# Fitting a helical minibinder to a LuxR family regulator

The target, a two-component transcriptional regulator of the LuxR family from Leptolyngbya: MRKALIIAADAALGSALTNWLALDEFETIVAWDSFIGLRLAQDHQPDLILCDVSMPELDGFGILDELQINPAEKKPWIVLIGQSDDASRAFAAGANGFLFKSTALSNVLRSMQSYTCKIQQDSEPK

The starting design, a minibinder of 88 residues: SGVFFTLLKLAAFLSKVLTEEKFEEVADELEEIMDLALNGKLEEVYEKMKELFEEESKKHPEVFKEHEEEWKEILEEMKEVVEEAKNN

Predicted starting complex, target first:
């Protein structure tokens, strides 16, 4: 079973990404704090890390730097989520992928959130 | 890896090679592909991804040629995932 860590202070973003990965049955952990996120990365050795650049105390680039210093036995696929001017820096710093925090991404996430909401309603006890 | 993780890789690849403006221009296609996947129409997911990559490679030939191995690997991964779903 694949493990994912989502590091995002925005609860809506964290929930939407959790729903996306749950469709492929990822075990997902969400960290809303950068330092909690770094701790969970060490403790749970995730296969995938999705990290918002816009973290309040240590931004996503600082988190990426820390993850590169202490590489896990199993190297995660690390994706940063940010603005268009963050992408070049993300890859230079060693990210494996980058996602625009954009209207297009928001629309895709809303579509998935609507779908998962319908599934939850159908699965509730009668 | 499964269908939806491969779709995440698709979105990440497009974020890597397109400007934000051009990424916004493919938003409707991304939503359509996601809807096909959510409705279990996996062969249509693969075909739509193939069409998207072929169309975008024509619009942005230099960057798609530079990253050709990557997007073709993503497309092959989707083909494999769809075939695995049919066998199970």
């Amino acid at each position: 079973m694949r493990k994912a860590l989502i590091i995002a202070a925005d609860a809506a973003l964290g929930s939407a990404l959790t729903n996306w990965l749950a469709l492929d049955e990822f075990e997902t952990i969400v960290a809303w704090d950068s330092f909690i996120g770094l701790r969970l990365a060490q403790d749970h050795q995730p296969d995938l890390i999705l990290c918002d650049v816009s973290m309040p105390e240590l931004d996503g680039f600082g988190i990426l730097d820390e993850l590169q210093i202490n590489p896990a036995e199993k190297k995660p696929w690390i994706v940063l989520i940010g603005q268009s001017d963050d992408a070049s820096r993300a890859f230079a710093a060693g990210a494996n992928g980058f996602l625009f925090k954009s209207t297009a991404l928001s629309n895709v996430l809303r579509s998935m959130q609507s779908y998962t909401c319908k599934i939850q309603q159908d699965s509730e006890p009668k | 890896s499964g269908v939806f993780f491969t779709l995440l890789k698709l979105a990440a690849f497009l974020s890597k090679v397109l400007t934000e403006e051009k990424f916004e221009e493919v938003a409707d296609e991304l939503e359509e592909i996601m809807d096909l996947a959510l409705n279990g129409k996996l062969e249509e997911v693969y075909e739509k991804m193939k069409e998207l990559f072929e169309e975008e490679s024509k619009k942005h030939p230099e960057v798609f040629k530079e990253h050709e191995e990557e997007w073709k690997e993503i497309l092959e991964e989707m083909k494999e995932v769809v075939e695995e779903a049919k066998n199970n």

The site is largely hydrophobic. The binder's first helix runs from target Trp20 and Asp24 across strands bearing Trp77, Leu99 and Phe100. Its second helix passes a polar patch at target Ser102 and Thr103, then follows a target helix from Ala104 to Tyr115.

Nobody has measured binding here; every structure and outcome is a computed prediction. Each trial mutates the binder, starting from the best design so far, and is compared with that design.

## The two helices and their footing

What is the net effect on binding of changing Phe4 to Trp and Glu20 to Arg?

Result: a predicted net loss. The larger ring at position 4 adds packing against target Trp20 and Met112, but Arg20 loses contact with target Phe100. Farther along the second helix, a contact with target Asn107 and a hydrogen bond to target Tyr115 also disappear. Either the added bulk or the reversed charge could be responsible, and neither mutation is kept.

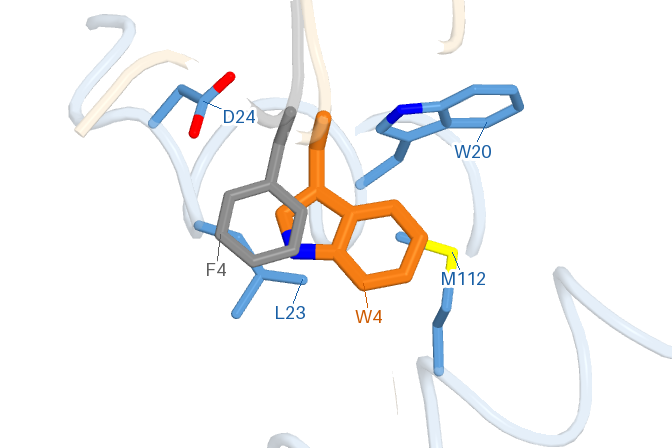
Phe4 to Trp, with the old side chain gray, the new one orange, and target Trp20, Leu23, Asp24 and Met112 blue. Only one of the repeated predictions is pictured each time, with dashes for its possible hydrogen bonds; the text goes by what most predictions agree on, which may be fewer bonds.

True or false: changing Ala27 to Gly makes the design bind less tightly?

Result: false; it is predicted to bind more tightly, and Gly27 is carried forward. Alanine's methyl group, on the second helix, rests against target Ala104, which glycine only grazes. The contacts do not explain the gain, though removing the methyl might let the helices settle together more comfortably.

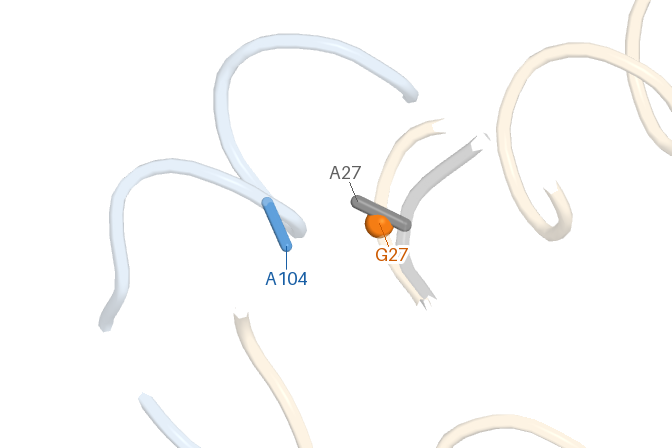
Ala27 to Gly, opposite target Ala104.

Are Glu20 to Asp and Glu24 to Leu tolerated without loss of affinity?

Result: no, predicted affinity falls, so both glutamates stay. The shorter Asp20 keeps a hydrogen bond to target Ser84 but loses the one to its backbone, along with packing on target Phe100. Leucine cannot replace the hydrogen bonds from Glu24 to target Ser102 and the backbone of Thr103 and Ala104. Lost reach and lost polarity are both plausible causes.

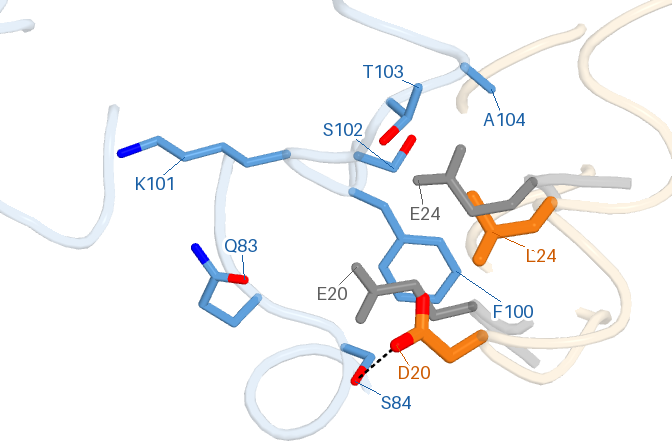
Glu20 to Asp and Glu24 to Leu, near target Ser84, Phe100, Ser102, Thr103 and Ala104.

Is the binder improved by Phe4 to Ile with Glu31 to Ser?

Result: it appears not; modelled binding worsens greatly, and the pair is dropped. Ile4 packs against target Trp20 but loses the backbone hydrogen bond to it, while the small Ser31 hardly reaches target Asn107. Elsewhere, binder Leu8 gains packing, but binder Glu24 loses its bonds to target Ser102 and Thr103. This suggests a wider shift in fit that cannot be assigned to either mutation.

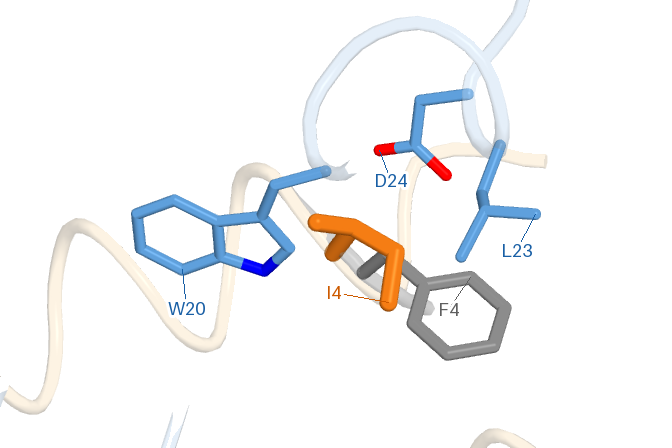
Phe4 to Ile, beside target Trp20, Leu23 and Asp24.

What do Val3 to Thr and Glu31 to Val do to binding overall?

Result: a net gain is predicted, and both join the best design so far. Thr3 keeps valine's backbone hydrogen bond to target Asp24. Val31 retains the contact with target Asn107 and adds target Val108. A nonpolar side chain meeting a nonpolar neighbor is an attractive explanation, although the threonine may contribute too.

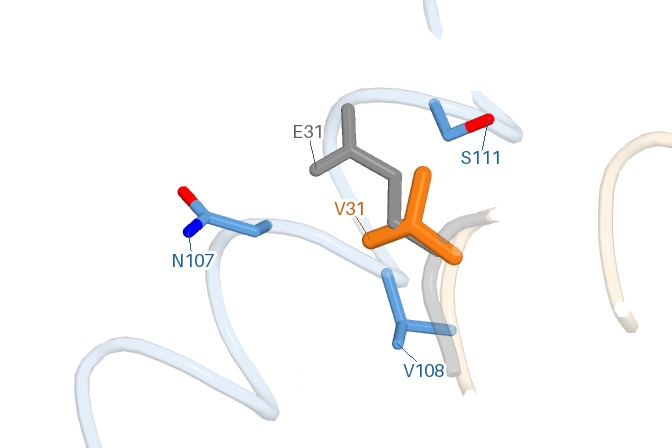
Glu31 to Val, facing target Asn107, Val108 and Ser111.

## The target's strands and the helix beside them

True or false: the variant with Phe5 to Ile and Phe23 to Tyr holds the target less tightly?

Result: true, according to the prediction, so it is set aside. Phe5, early in the first helix, touches target Arg2, Phe26, Leu48 and Trp77; of these, isoleucine keeps only Phe26. Tyr23 meets target Phe100 and Ala104 as phenylalanine does, but brings a hydroxyl toward a nonpolar surface. Either change could carry the cost.

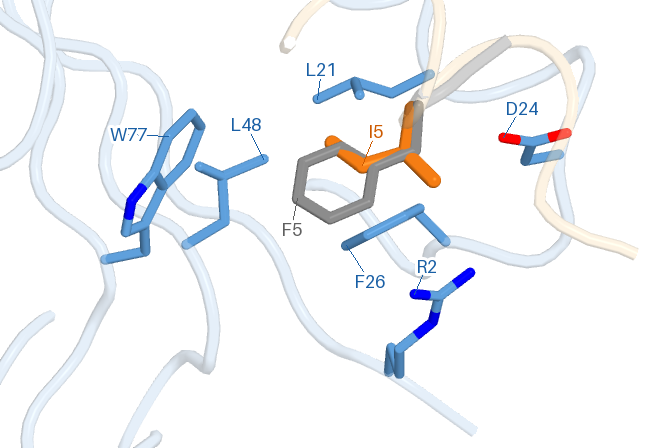
Phe5 to Ile, with target Arg2, Phe26, Leu48 and Trp77.

Can the binder take Gly27 to Arg and Leu30 to His without losing affinity?

Result: no, computed affinity drops sharply, and neither is retained. Arg27 restores packing on target Ala104, His30 gives up leucine's faint contact with target Val108, and binder Glu24 loses its bond to target Ser102. Since glycine also outperforms alanine, position 27 may have little room, though the histidine could share the blame.

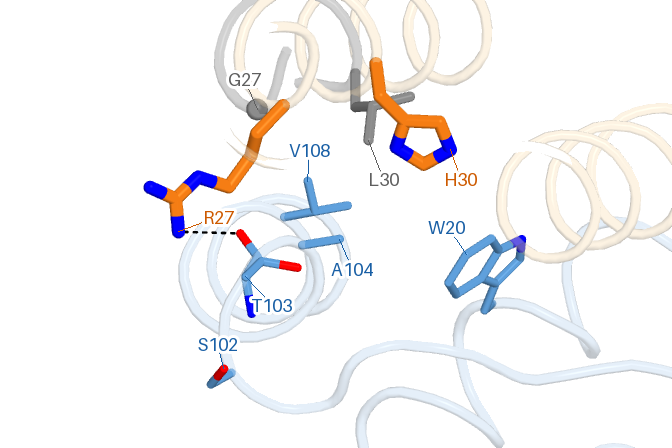
Gly27 to Arg and Leu30 to His, near target Trp20, Ser102, Ala104 and Val108.

Do Thr19 to Gln and Val31 to Ile make a better binder?

Result: apparently not; predicted binding weakens, so Thr19 and Val31 remain. Position 19, in the loop between the helices, only brushes target Phe100 with either side chain. Ile31 meets target Asn107 and Val108 just as valine does. These local contacts explain little, although at target Ser102 the hydrogen bond from binder Glu24 gives way to packing by binder Phe23.

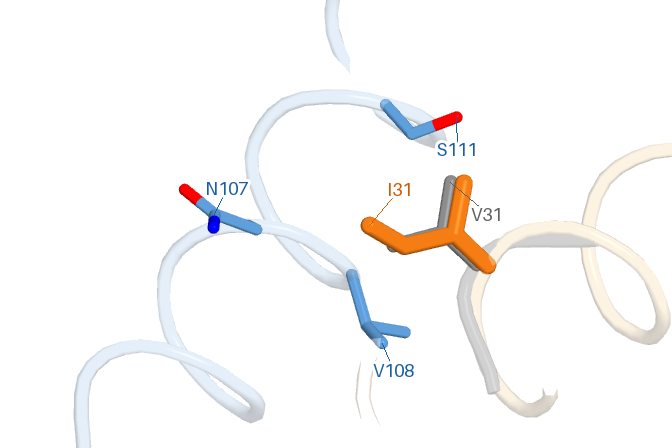
Val31 to Ile, beside target Asn107, Val108 and Ser111.

On balance, how does binding respond to Phe5 to Ala with Leu18 to Thr?

Result: a large net loss is predicted, and both are discarded. Ala5 keeps its backbone bond to target Asp24 and its contact with Phe26, but no longer reaches target Arg2, Leu48 or Trp77. Loop position 18 skims target Phe100 before and after. Lost packing at position 5 may matter, as may a disturbance of the binder's own loop.

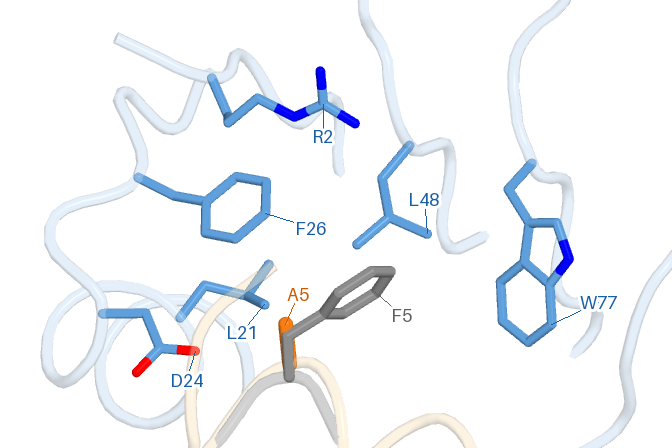
Phe5 to Ala, with target Arg2, Asp24, Phe26, Leu48 and Trp77.

## The middle of the first helix

True or false: Ala11 to Tyr loosens the binder's hold?

Result: true; modelled binding is weaker, and the tyrosine is not kept. Alanine scarcely meets target Leu99, whereas tyrosine packs against target Trp20 and Val108. Meanwhile, binder Glu24 loses its hydrogen bond to target Ser102. Perhaps the rigid ring fits only by nudging the rest of the interface, so that added contact comes at a price.

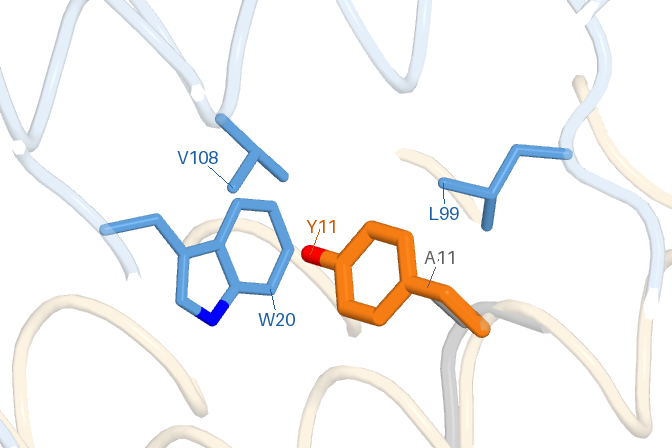
Ala11 to Tyr, among target Trp20, Leu99 and Val108.

Does affinity survive Phe5 to Ile together with Ala12 to Val?

Result: yes, and predicted affinity even improves, so both are carried forward. Ile5 again gives up target Arg2, Leu48 and Trp77. Val12, however, sits against target Trp77, Val79 and Gly97, on strands that alanine only approaches. The same isoleucine loses when paired with Tyr23, which suggests that valine's packing helps here, that the tyrosine hurts there, or both.

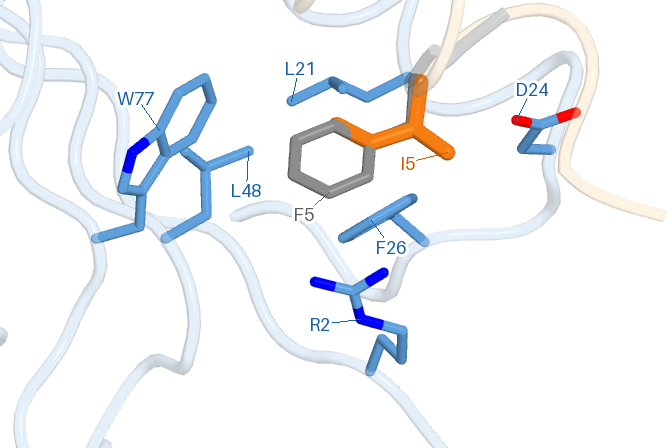
Phe5 to Ile, near target Asp24, Phe26, Leu48 and Trp77.

## Around target Trp20, Ser102 and Met112

Is the design improved by Lys16 to Phe and Met34 to Tyr?

Result: it appears not; computed binding is much worse, and the pair is rejected. Phe16 touches target Phe91, as lysine does. On the second helix, Tyr34 keeps target Val108 but trades Trp20 for Met112. Flexible methionine may suit this space better than a ring, though the loss of lysine's charge could also matter.

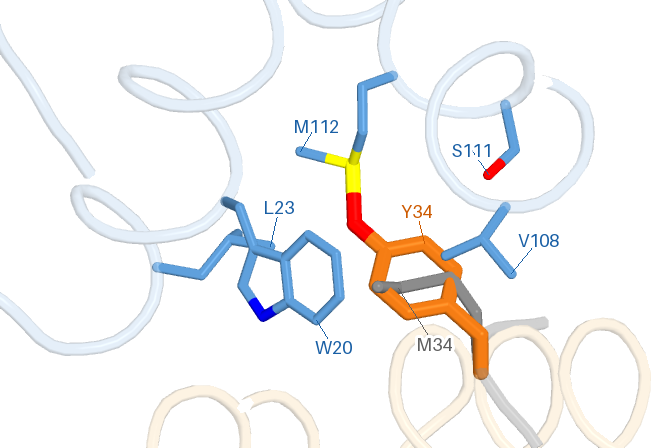
Met34 to Tyr, with target Trp20, Val108 and Met112.

True or false: Leu7 to Ile with Glu24 to Ile weakens binding?

Result: false; predicted binding is roughly equal, and the best design so far stays unchanged. Ile7 turns a glancing contact with target Trp20 into packing. Ile24 rests against target Ser102 but forfeits glutamate's hydrogen bonds to that polar patch. A gain may be offsetting a loss, or those bonds may be worth less than they appear.

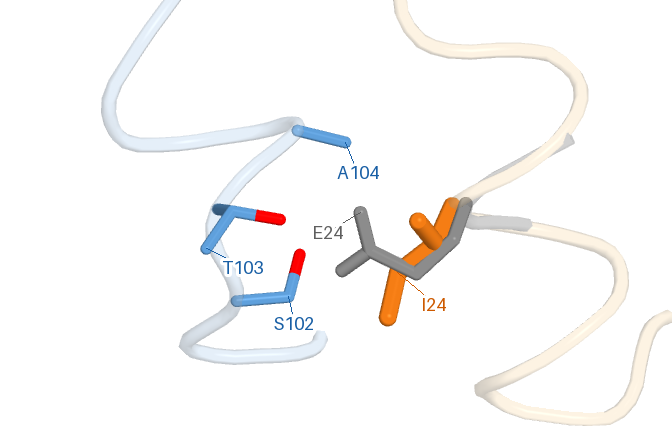
Glu24 to Ile, opposite target Ser102, Thr103 and Ala104.

What is the net effect of Lys9 to Ala and Met34 to Glu?

Result: a large loss in predicted binding, so neither goes forward. Ala9 loses lysine's packing against target Trp77. Glu34 leaves target Trp20 and places a charge beside the nonpolar target residues Val108 and Met112. Stripping water from a carboxylate is generally costly, but this trial cannot separate that cost from the missing lysine.

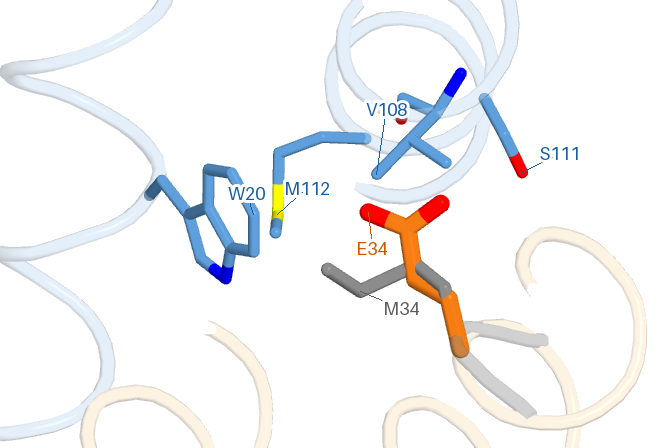
Met34 to Glu, near target Trp20, Val108, Ser111 and Met112.

Are Phe4 to Ala and Phe23 to Tyr accepted at no cost in affinity?

Result: no, modelled affinity declines, and both phenylalanines stay. Ala4 keeps the backbone bonds to target Trp20 and Asp24, and Tyr23 still meets target Phe100 and Ala104. Along the first helix, Leu7 and Leu8 gain contacts, while Ser15 loses target Leu99 and Lys16 loses target Phe91. The helix may be tilting, although Tyr23, again in a losing pair, is also suspect.

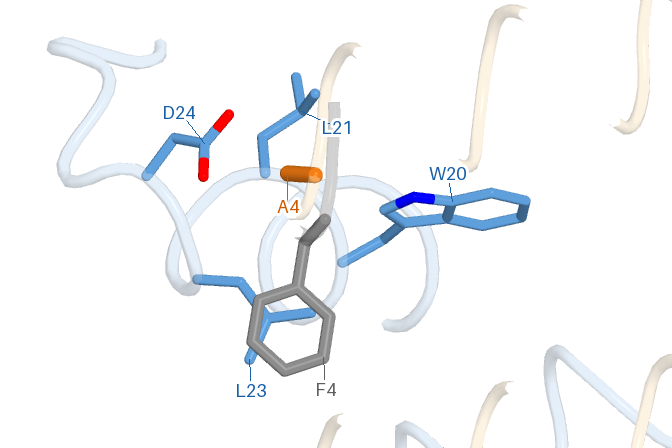
Phe4 to Ala, beside target Trp20, Leu21, Leu23 and Asp24.

Does the binder benefit from Ala11 to Met and Leu38 to Met?

Result: it appears so; predicted binding strengthens, and both are kept. Met11 reaches target Trp20, Leu99, Leu105 and Val108, a hydrophobic cluster that alanine leaves almost untouched. Its flexible chain may fit where tyrosine's ring is awkward. Met38 preserves leucine's packing on target Leu23, Met112 and Tyr115 and adds a backbone hydrogen bond to Tyr115, so either methionine may contribute.

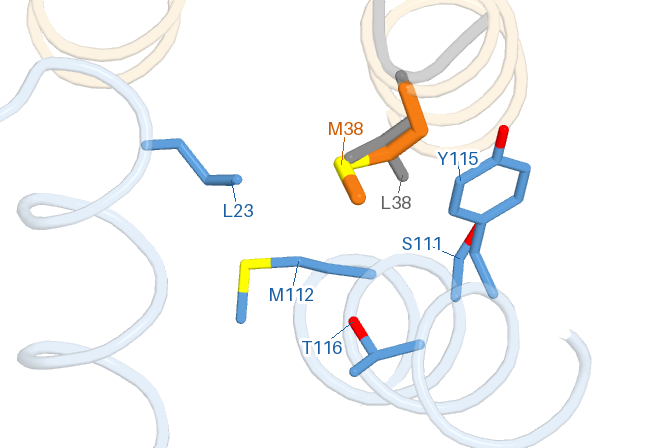
Leu38 to Met, with target Leu23, Met112 and Tyr115.

## The whole interface

That trial yields the best design overall: SGTFITLLKLMVFLSKVLTEEKFEEVGDELVEIMDLAMNGKLEEVYEKMKELFEEESKKHPEVFKEHEEEWKEILEEMKEVVEEAKNN

It carries Val3 to Thr, Phe5 to Ile, Ala11 to Met, Ala12 to Val, Ala27 to Gly, Glu31 to Val and Leu38 to Met. It is predicted to bind far better than the starting design, and its interface is modelled with confidence.

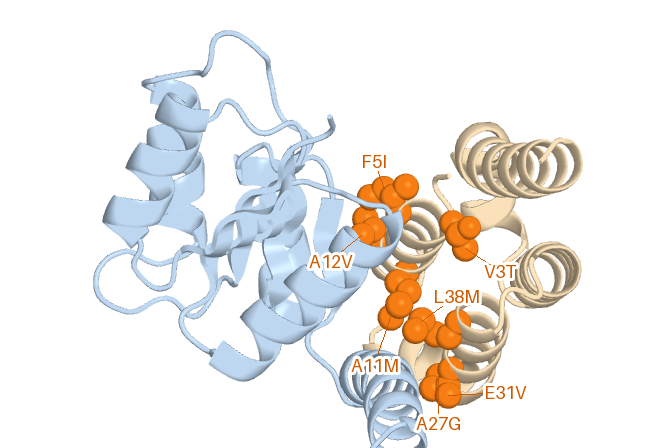
The final complex, with the target pale blue, the binder pale orange and side chains that differ from the start as orange spheres.

So what does this target want? The predictions favor nonpolar side chains matched to the available space: flexible methionines at binder positions 11, 34 and 38 around target Trp20, Val108 and Met112, and compact valines at 12 and 31. They favor phenylalanine at binder positions 4 and 23, and glycine at 27, the only gain traced to a single mutation. Binder Ile5 is acceptable alongside Val12, while Leu8 and Lys9 maintain packing on the target's strands.

Around that core, the favored design hydrogen bonds from the start of its first helix to target Asp24, from Ser15 to the backbone of target Phe100, and from Glu20 and Glu24 to target Ser84 and Ser102, respectively, although Glu24 may be replaceable.

The predictions argue against tyrosine at binder position 11. With less certainty, because these mutations come in pairs, they also discourage bulk at 27, a ring or charge at 34, tyrosine at 23, and trimming positions 4, 5 or 9 to alanine.